The target is a DUF503 domain-containing protein from Youngiibacter: MIHTAIGRFTLRADHVNSLKEKRSIVSGLKSRVSSRFNASTCEADLMDSHKDIVIGVAVVSGSKETAMREMGRIADFIDLNGVAELISEEIEIHSF

The starting design is an 84-residue helical minibinder: SLKRLAVIVMKIAARVLQEYLSAKSRGEVSPEADRVAKELFQQQDDTFDASQEYDEDDEDTVEALIEAIARLIALIERLARLLA

Co-folded model of the target and the binder:
Amino acid sequence: MIHTAIGRFTLRADHVNSLKEKRSIVSGLKSRVSSRFNASTCEADLMDSHKDIVIGVAVVSGSKETAMREMGRIADFIDLNGVAELISEEIEIHSF
Amino acid sequence: SLKRLAVIVMKIAARVLQEYLSAKSRGEVSPEADRVAKELFQQQDDTFDASQEYDEDDEDTVEALIEAIARLIALIERLARLLA
Repeated sequence: MIHTAIGRFTLRADHVNSLKEKRSIVSGLKSRVSSRFNASTCEADLMDSHKDIVIGVAVVSGSKETAMREMGRIADFIDLNGVAELISEEIEIHSF
Repeated sequence: SLKRLAVIVMKIAARVLQEYLSAKSRGEVSPEADRVAKELFQQQDDTFDASQEYDEDDEDTVEALIEAIARLIALIERLARLLA
């Protein structure tokens, strides 16, 4: 079976004053996640906000446990190293 | 514990990087600060990796995490001085 974990992470960057600064943080975070994890990333929602960020992350595995564990590591990375405050996370697991 | 120290230092790095990004948006950073900030981003991520592989019973992982934290602290100090 194929298992996917999909994460929706909402961050707030109180120190950011422009959409240009926000885009720099988002681009950097997406690059850092994709380079350190076998994951796909995107920016979603709140594109007009300069302080609020929504990042989508997806991982795929032949093991549900591995998909869940990898998403947990990604969430920890975003929380510690994201250069913005992690406000909420929503994680779903889907199997085919 | 060593893992908790790594978390604290990574959070301090994140705060200094926030200050750097704010200063950069105002055009108030030197080329040297840009170079050090790039190194600090990389070292923060390397320290995360070392903290995830850390096993207190595996001396090699203990030594790797100690070295990573030391490098992270040095880069934090360098960037903080450049932003002052």

The site has a charged side and a greasy side. The target's helices present Arg32 and Arg36 near Phe77 and Leu80, while its loops contribute His15 and the stretch from Asn81 to Ala84. The binder's first helix lies along Leu80 and the loops, and its second brings aspartates to the arginines and phenylalanines to the nonpolar surface. All structures and outcomes here come from a prediction model, with no binding measured. Each step modifies the best design so far.

Step 1 is Asp49Tyr, replacing a second-helix aspartate that forms a salt bridge with the target's Arg36. For this binder, predicted association is on par with the starting design, which stays in place. The tyrosine finds no stable partner, and the binder's Asp45 loses its hydrogen bond to the target's Asn81. The contacts do not explain why these losses are tolerated.

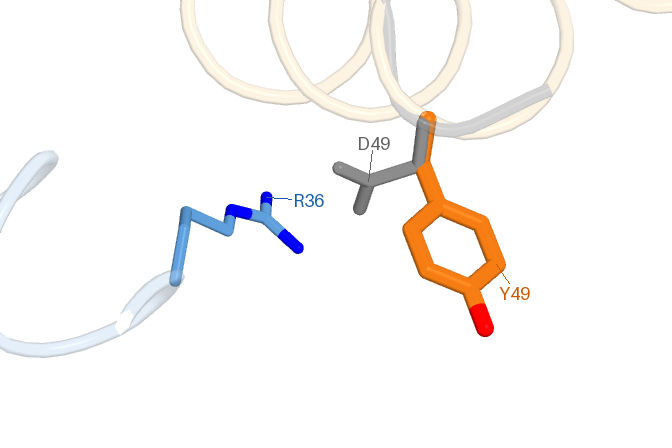
Asp49Tyr beside the target's Arg36, with the old side chain in gray, the new one in orange and the target residue in blue. In every panel, a dashed line is a polar contact in that particular model; some don't hold up in repeat predictions, and the text doesn't count them.

Step 2 is Ser25Leu+Phe48Tyr. Ser25, on the first helix, hydrogen-bonds to the target's Glu21, while Phe48, on the second, rests against its Asp76, Phe77 and Leu80. In the prediction, the pair appears to compromise binding severely. The binder can no longer be placed reliably. Burying a hydroxyl or losing the serine's hydrogen bond could be responsible.

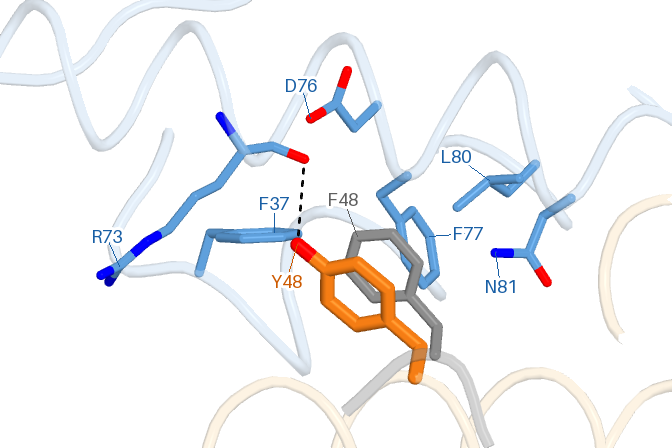
Phe48Tyr among the target's Phe37, Asp76, Phe77 and Leu80.

Step 3, Asp49Arg, reverses the charge facing the target's Arg36. Relative to the starting design, it is predicted to bind far worse. Positive charges now sit close together, and the binder's Gln44 loses its hold on the target's Arg32 and Asn81. Repulsion would explain why arginine is costly where neutral tyrosine is not.

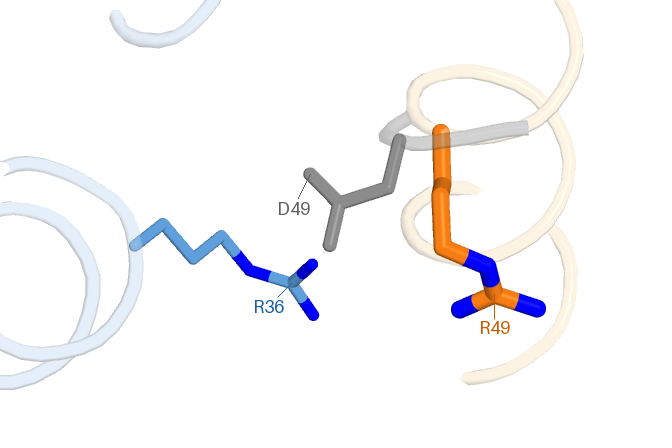
Asp49Arg and the target's Arg36.

Step 4 is Lys11Val+Asp45Tyr. Lys11, on the first helix, leans on the target's Leu80. Asp45, on the second, pairs with its Arg32 and Arg36, touches Phe77 and hydrogen-bonds to Asn81. The variant is modelled as a much worse binder than the start. No dependable arrangement emerges, plausibly because a well-connected charge is gone, though either substitution could contribute.

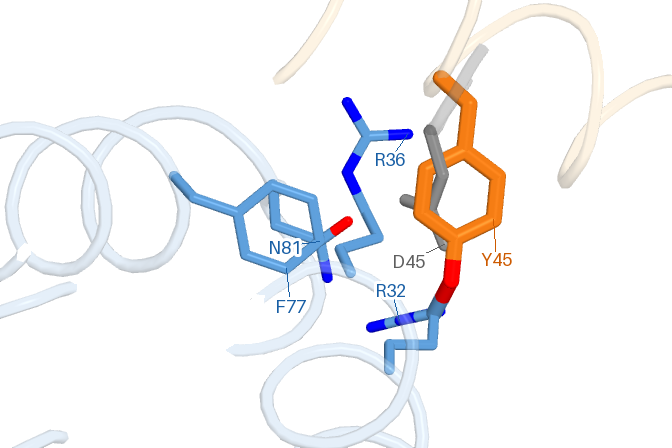
Asp45Tyr with the target's Arg32, Arg36, Phe77 and Asn81.

Step 5, Asp45Ile, changes only that arginine-pairing aspartate. In this model, it leaves the binder far worse at binding the target. Isoleucine touches the target's Arg36 but cannot form salt bridges or side-chain hydrogen bonds, and the binder shifts. Nonpolar contact seems a poor replacement for charge here.

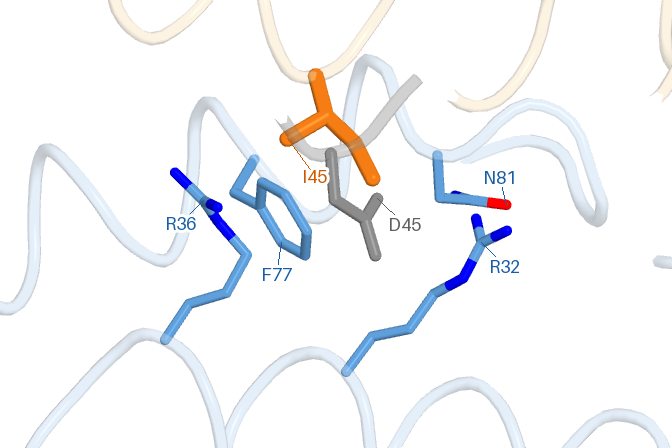
Asp45Ile with the target's Arg32, Arg36, Phe77 and Asn81.

Step 6 is Lys11Arg, at the lysine lying against the target's Leu80. Predicted association is favored over the start, making this the best design so far. Arginine keeps the Leu80 contact and adds a salt bridge to the target's Asp79, probably helped by its longer reach and broad charged tip.

The binder also resettles. Its Met10, Leu17 and Leu21 gain contact with the target's Leu80, Gly82 and His15, respectively, while its Val7, Ser25 and Phe41 ease away from Leu80, Glu21 and Arg32. Arg11 is carried forward.

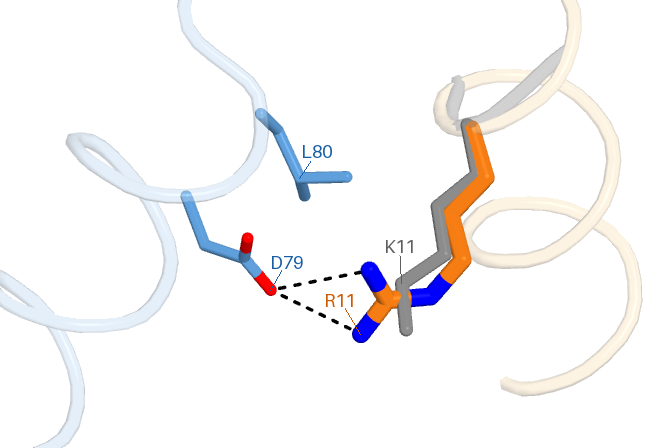
Lys11Arg near the target's Asp79 and Leu80, with the old binder overlaid on the new pose.

Step 7, Gln18Leu, replaces a first-helix glutamine that now only grazes the target's Gly82, Ala84 and Glu85. The computation suggests that it sharply compromises binding. Leucine makes only glancing contacts too, and the binder's Leu17 comes off the target's Gly82. A greasy side chain may offer little unless it sits snugly.

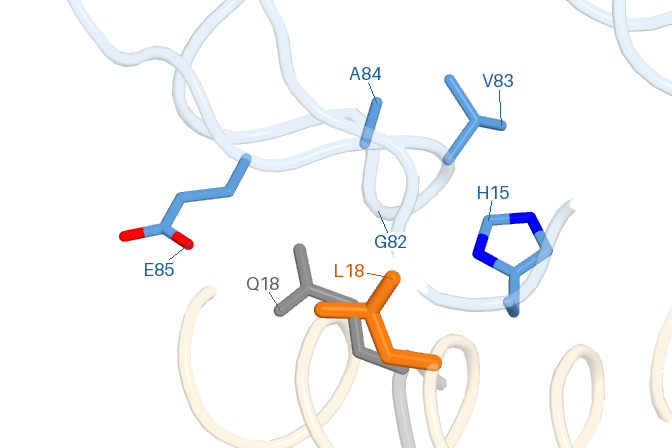
Gln18Leu beside the target's His15 and Gly82 through Glu85.

Step 8 is Leu17His+Leu21Phe, both on the first helix. Leu17 touches the target's Gly82, and Leu21 its His15 and Val83. Relative to the best design so far, predicted binding is far worse. Both new rings keep those partners, although the binder's Phe41 loses contact with Gly82. That modest change does not clearly explain the drop or single out either substitution.

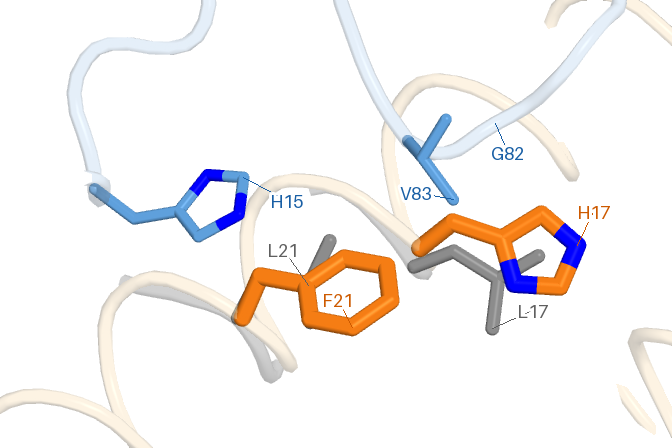
Leu17His+Leu21Phe with the target's His15, Gly82 and Val83.

Step 9, Leu21Val, shortens the side chain spanning the target's His15 and Val83. The variant is expected to be a worse binder than the best design so far. Valine keeps His15 but misses Val83, suggesting that reach matters here.

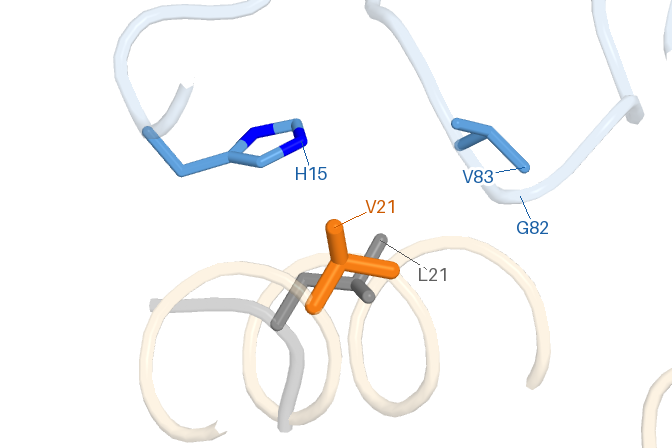
Leu21Val with the target's His15, Gly82 and Val83.

Step 10, Gln18Thr+Leu21Ser, puts small polar residues in place of the glutamine skimming the target's loop and the leucine against its His15 and Val83. In this model, the binder ends up much worse at binding. Thr18 only brushes the target's Gly82, and Ser21 retains just His15. Losing Val83 again may account for part of the cost.

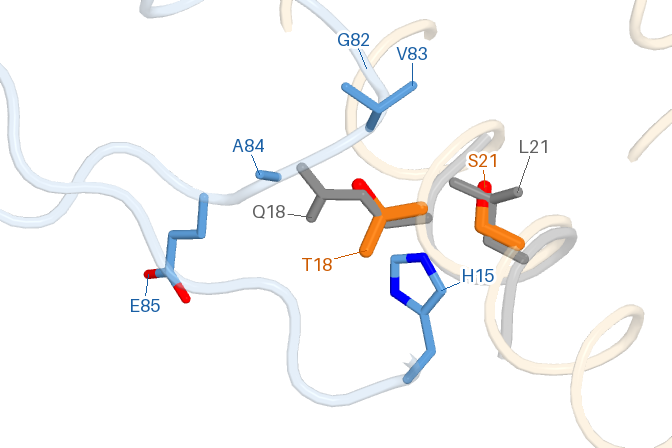
Gln18Thr+Leu21Ser beside the target's His15 and Gly82 through Glu85.

Step 11, Arg78Glu, reverses a charge on the binder's third helix that has no lasting contact with the target. Predicted association is on par with the best design so far, and the substitution is not kept. Glutamate finds no partner either, as expected away from the interface.

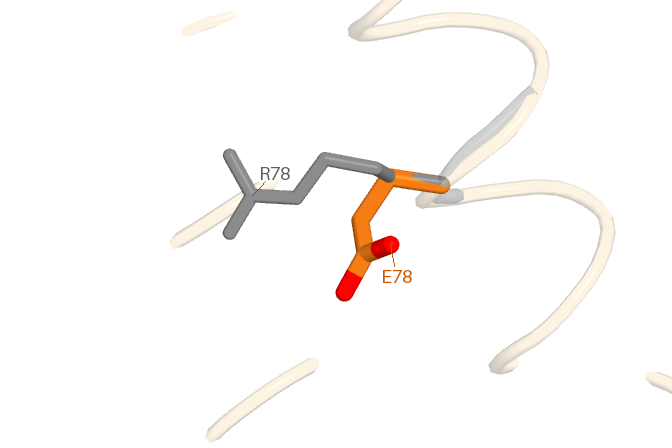
Arg78Glu, with no target residue near enough to show.

Step 12 is Arg11Lys+Phe41Asn. Arg11 engages the target's Asp79 and Leu80, while Phe41, on the second helix, covers its Gly82 and Val83. The pair appears to weaken modelled binding greatly. Lysine keeps Leu80 but loses the salt bridge, and asparagine scarcely reaches the target's Arg32 and Asn81. Removing the ring probably compounds the cost of undoing step 6.

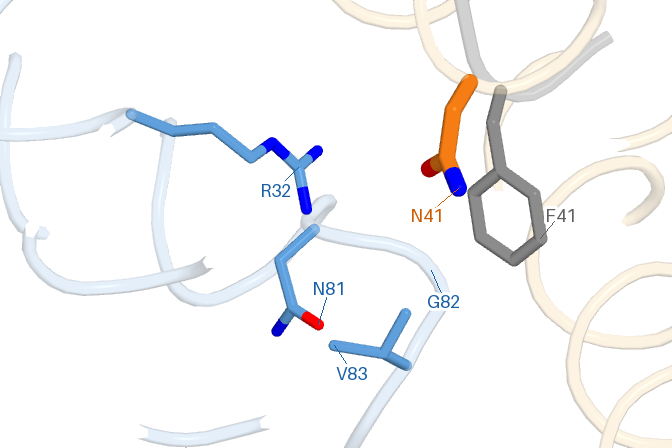
Phe41Asn with the target's Arg32, Asn81, Gly82 and Val83.

Step 13 is Gln18Leu+Leu21Phe, replacing the glutamine that skims the target's loop and the leucine on its His15 and Val83. Relative to the best design so far, the pair is predicted to bind better, and both substitutions are carried forward. Leu18 now sits against the target's Val83 and Ala84, Phe21 holds its His15 and Val83, and the binder's Phe41 trades Gly82 for Arg32.

Compare step 7, where the same leucine sits loosely and fares badly. The only difference is Phe21, so the larger ring may help seat Leu18 in a shared nonpolar patch around the target's Val83. A substitution's value can depend on its neighbor one helical turn away.

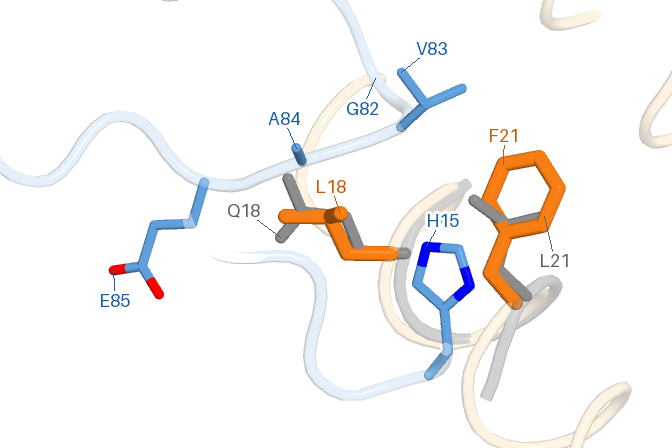
Gln18Leu+Leu21Phe beside the target's His15 and Gly82 through Glu85.

Step 14 is Phe41Gln+Asp45Glu. Phe41 lies against the target's Arg32 and Val83, and Asp45 bridges its Arg32 and Arg36. The variant is computed to be a worse binder than the best design so far. Glutamate preserves the salt bridges and the binder's Ala14 meets the target's Leu80, but glutamine hardly reaches Val83. Lost aromatic packing is a plausible cause, though the longer acid may also matter.

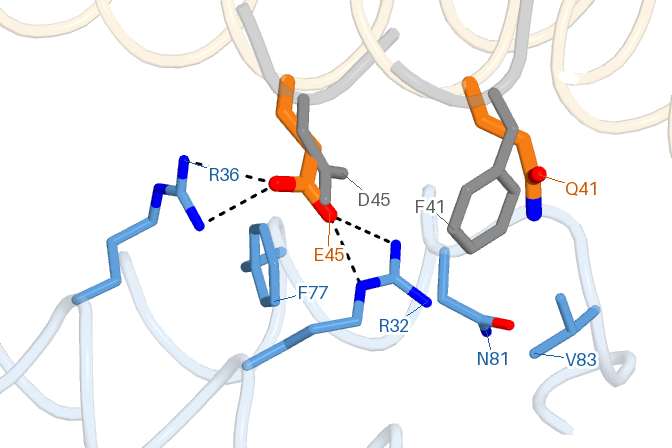
Phe41Gln+Asp45Glu with the target's Arg32, Arg36, Phe77 and Val83.

Step 15 is Val7Gly+Asp49Leu. Val7, on the first helix, lightly touches the target's Leu80, and Asp49 pairs with its Arg36. In this model, the binder is left far worse at binding. Neither new residue holds a contact, although the binder's Ala14 and Leu18 pick up the target's Leu80 and Gly82. Replacing the aspartate may hurt, and glycine may also loosen the helix.

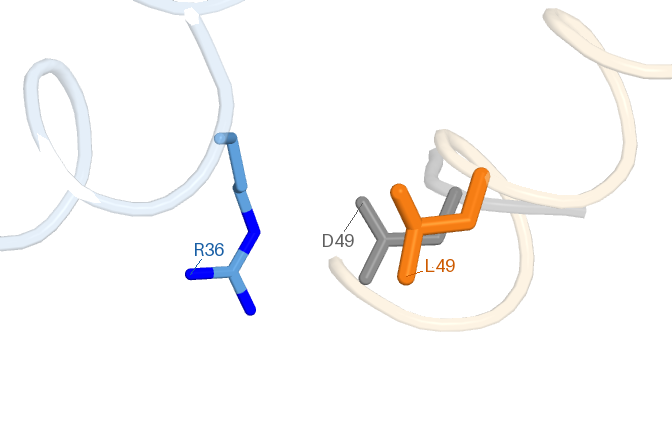
Asp49Leu and the target's Arg36.

Step 16, Asp49Glu, lengthens the acid paired with the target's Arg36 by one carbon. Predicted association is strongly disfavored relative to the best design so far. The salt bridge survives, so the contacts leave this result unexplained. Charge alone is apparently not enough.

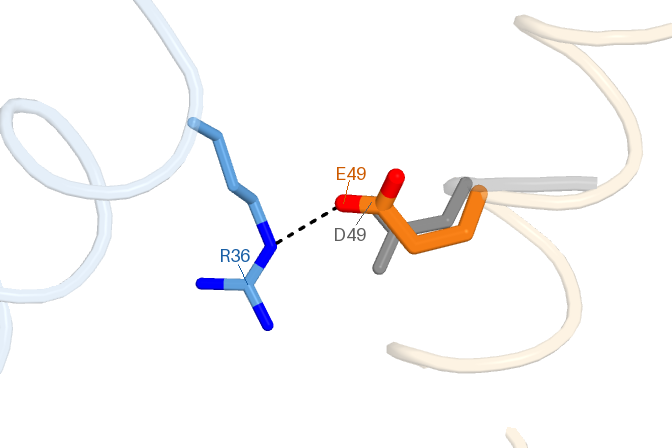
Asp49Glu and the target's Arg36.

Step 17 applies Asp49Leu alone, again opposite the target's Arg36. In the prediction, it appears to compromise binding heavily. Leucine makes no lasting contact, and this substitution could account for step 15 without the glycine. Given the tolerated tyrosine in step 1 and the costly glutamate, the preference seems to be for aspartate itself in the present design.

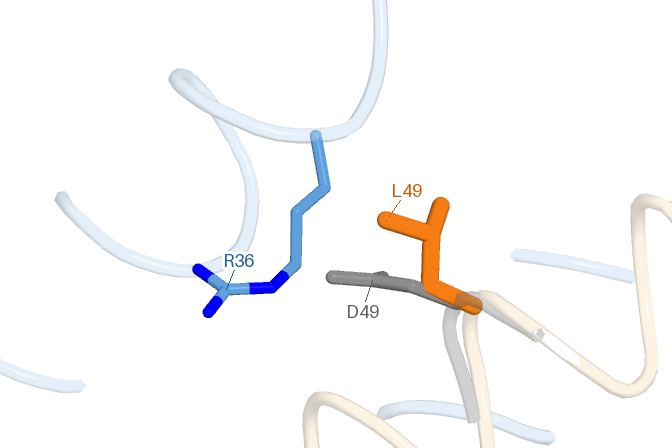
Asp49Leu next to the target's Arg36.

Step 18 is Asp45Tyr alone, replacing the acid that bridges the target's Arg32 and Arg36 and touches its Phe77. Relative to the best design so far, it is expected to bind far worse. Tyrosine lies against those same residues and hydrogen-bonds to the target's Arg32 and Asn81 backbone. Even so, a neutral ring apparently cannot make up for the missing salt bridges.

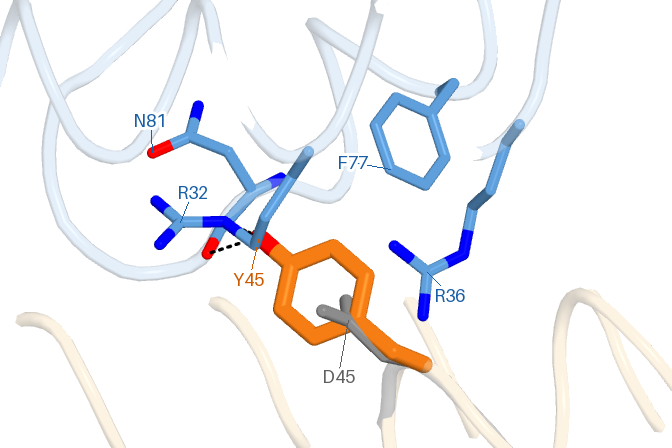
Asp45Tyr among the target's Arg32, Arg36, Phe77 and Asn81.

Step 19 is Leu17Gln+Asp49Trp, at residues touching the target's Gly82 and Arg36, respectively. The variant is modelled as a much worse binder than the best design so far. Glutamine keeps Gly82, and tryptophan lies on the target's Arg36 and Phe37, but the binder's Asp45 loses its salt bridge to Arg32 and its packing against Arg36. The bulky ring may disturb that charged cluster, though its effect cannot be separated from the glutamine's.

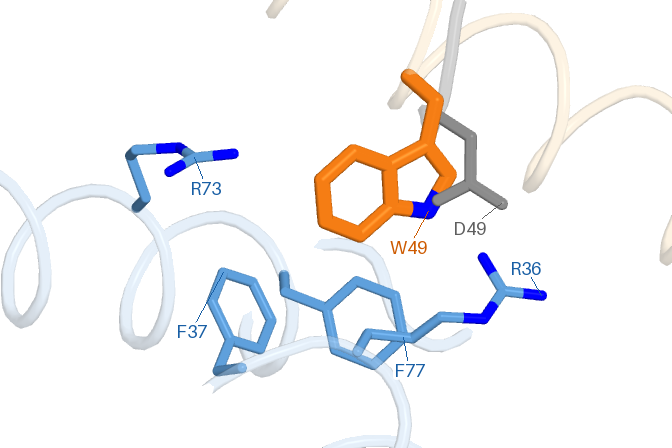
Asp49Trp with the target's Arg36, Phe37, Arg73 and Phe77.

The best design overall carries Lys11Arg+Gln18Leu+Leu21Phe. It has a confidently modelled interface and is predicted to bind far better than the start.

Its sequence is: SLKRLAVIVMRIAARVLLEYFSAKSRGEVSPEADRVAKELFQQQDDTFDASQEYDEDDEDTVEALIEAIARLIALIERLARLLA

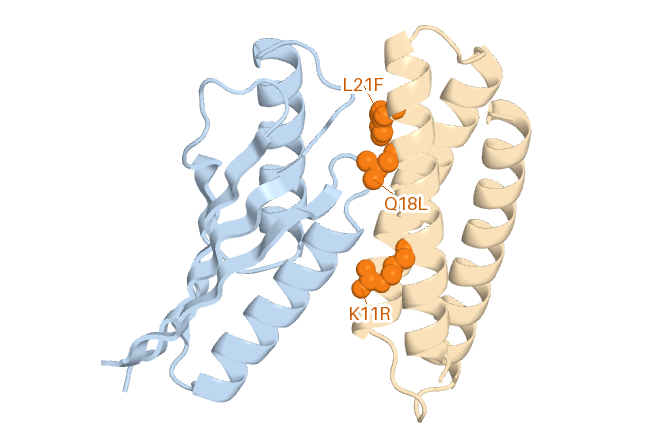
The final complex, with the target in pale blue, the binder in pale orange and the substituted side chains as orange spheres.

Against this target, the predictions favor matched charges beside snug nonpolar packing. Binder position 45 wants an acid facing the target's Arg32 and Arg36, with aspartate the best supported. Position 49 prefers aspartate specifically in the final design. At position 11, arginine is favored, reaching the target's Asp79 while resting on its Leu80.

On the nonpolar side, the predictions favor Leu18 and Phe21 together over the target's His15, Val83 and Ala84. They also support keeping the binder's Leu17 on Gly82, Phe41 on Arg32 and Val83, and Phe48 among Phe37, Phe77 and Leu80, though these positions change only in paired substitutions. They argue against uncharged replacements at 45, a positive charge at 49, small side chains at 21, and Leu18 without its aromatic neighbor.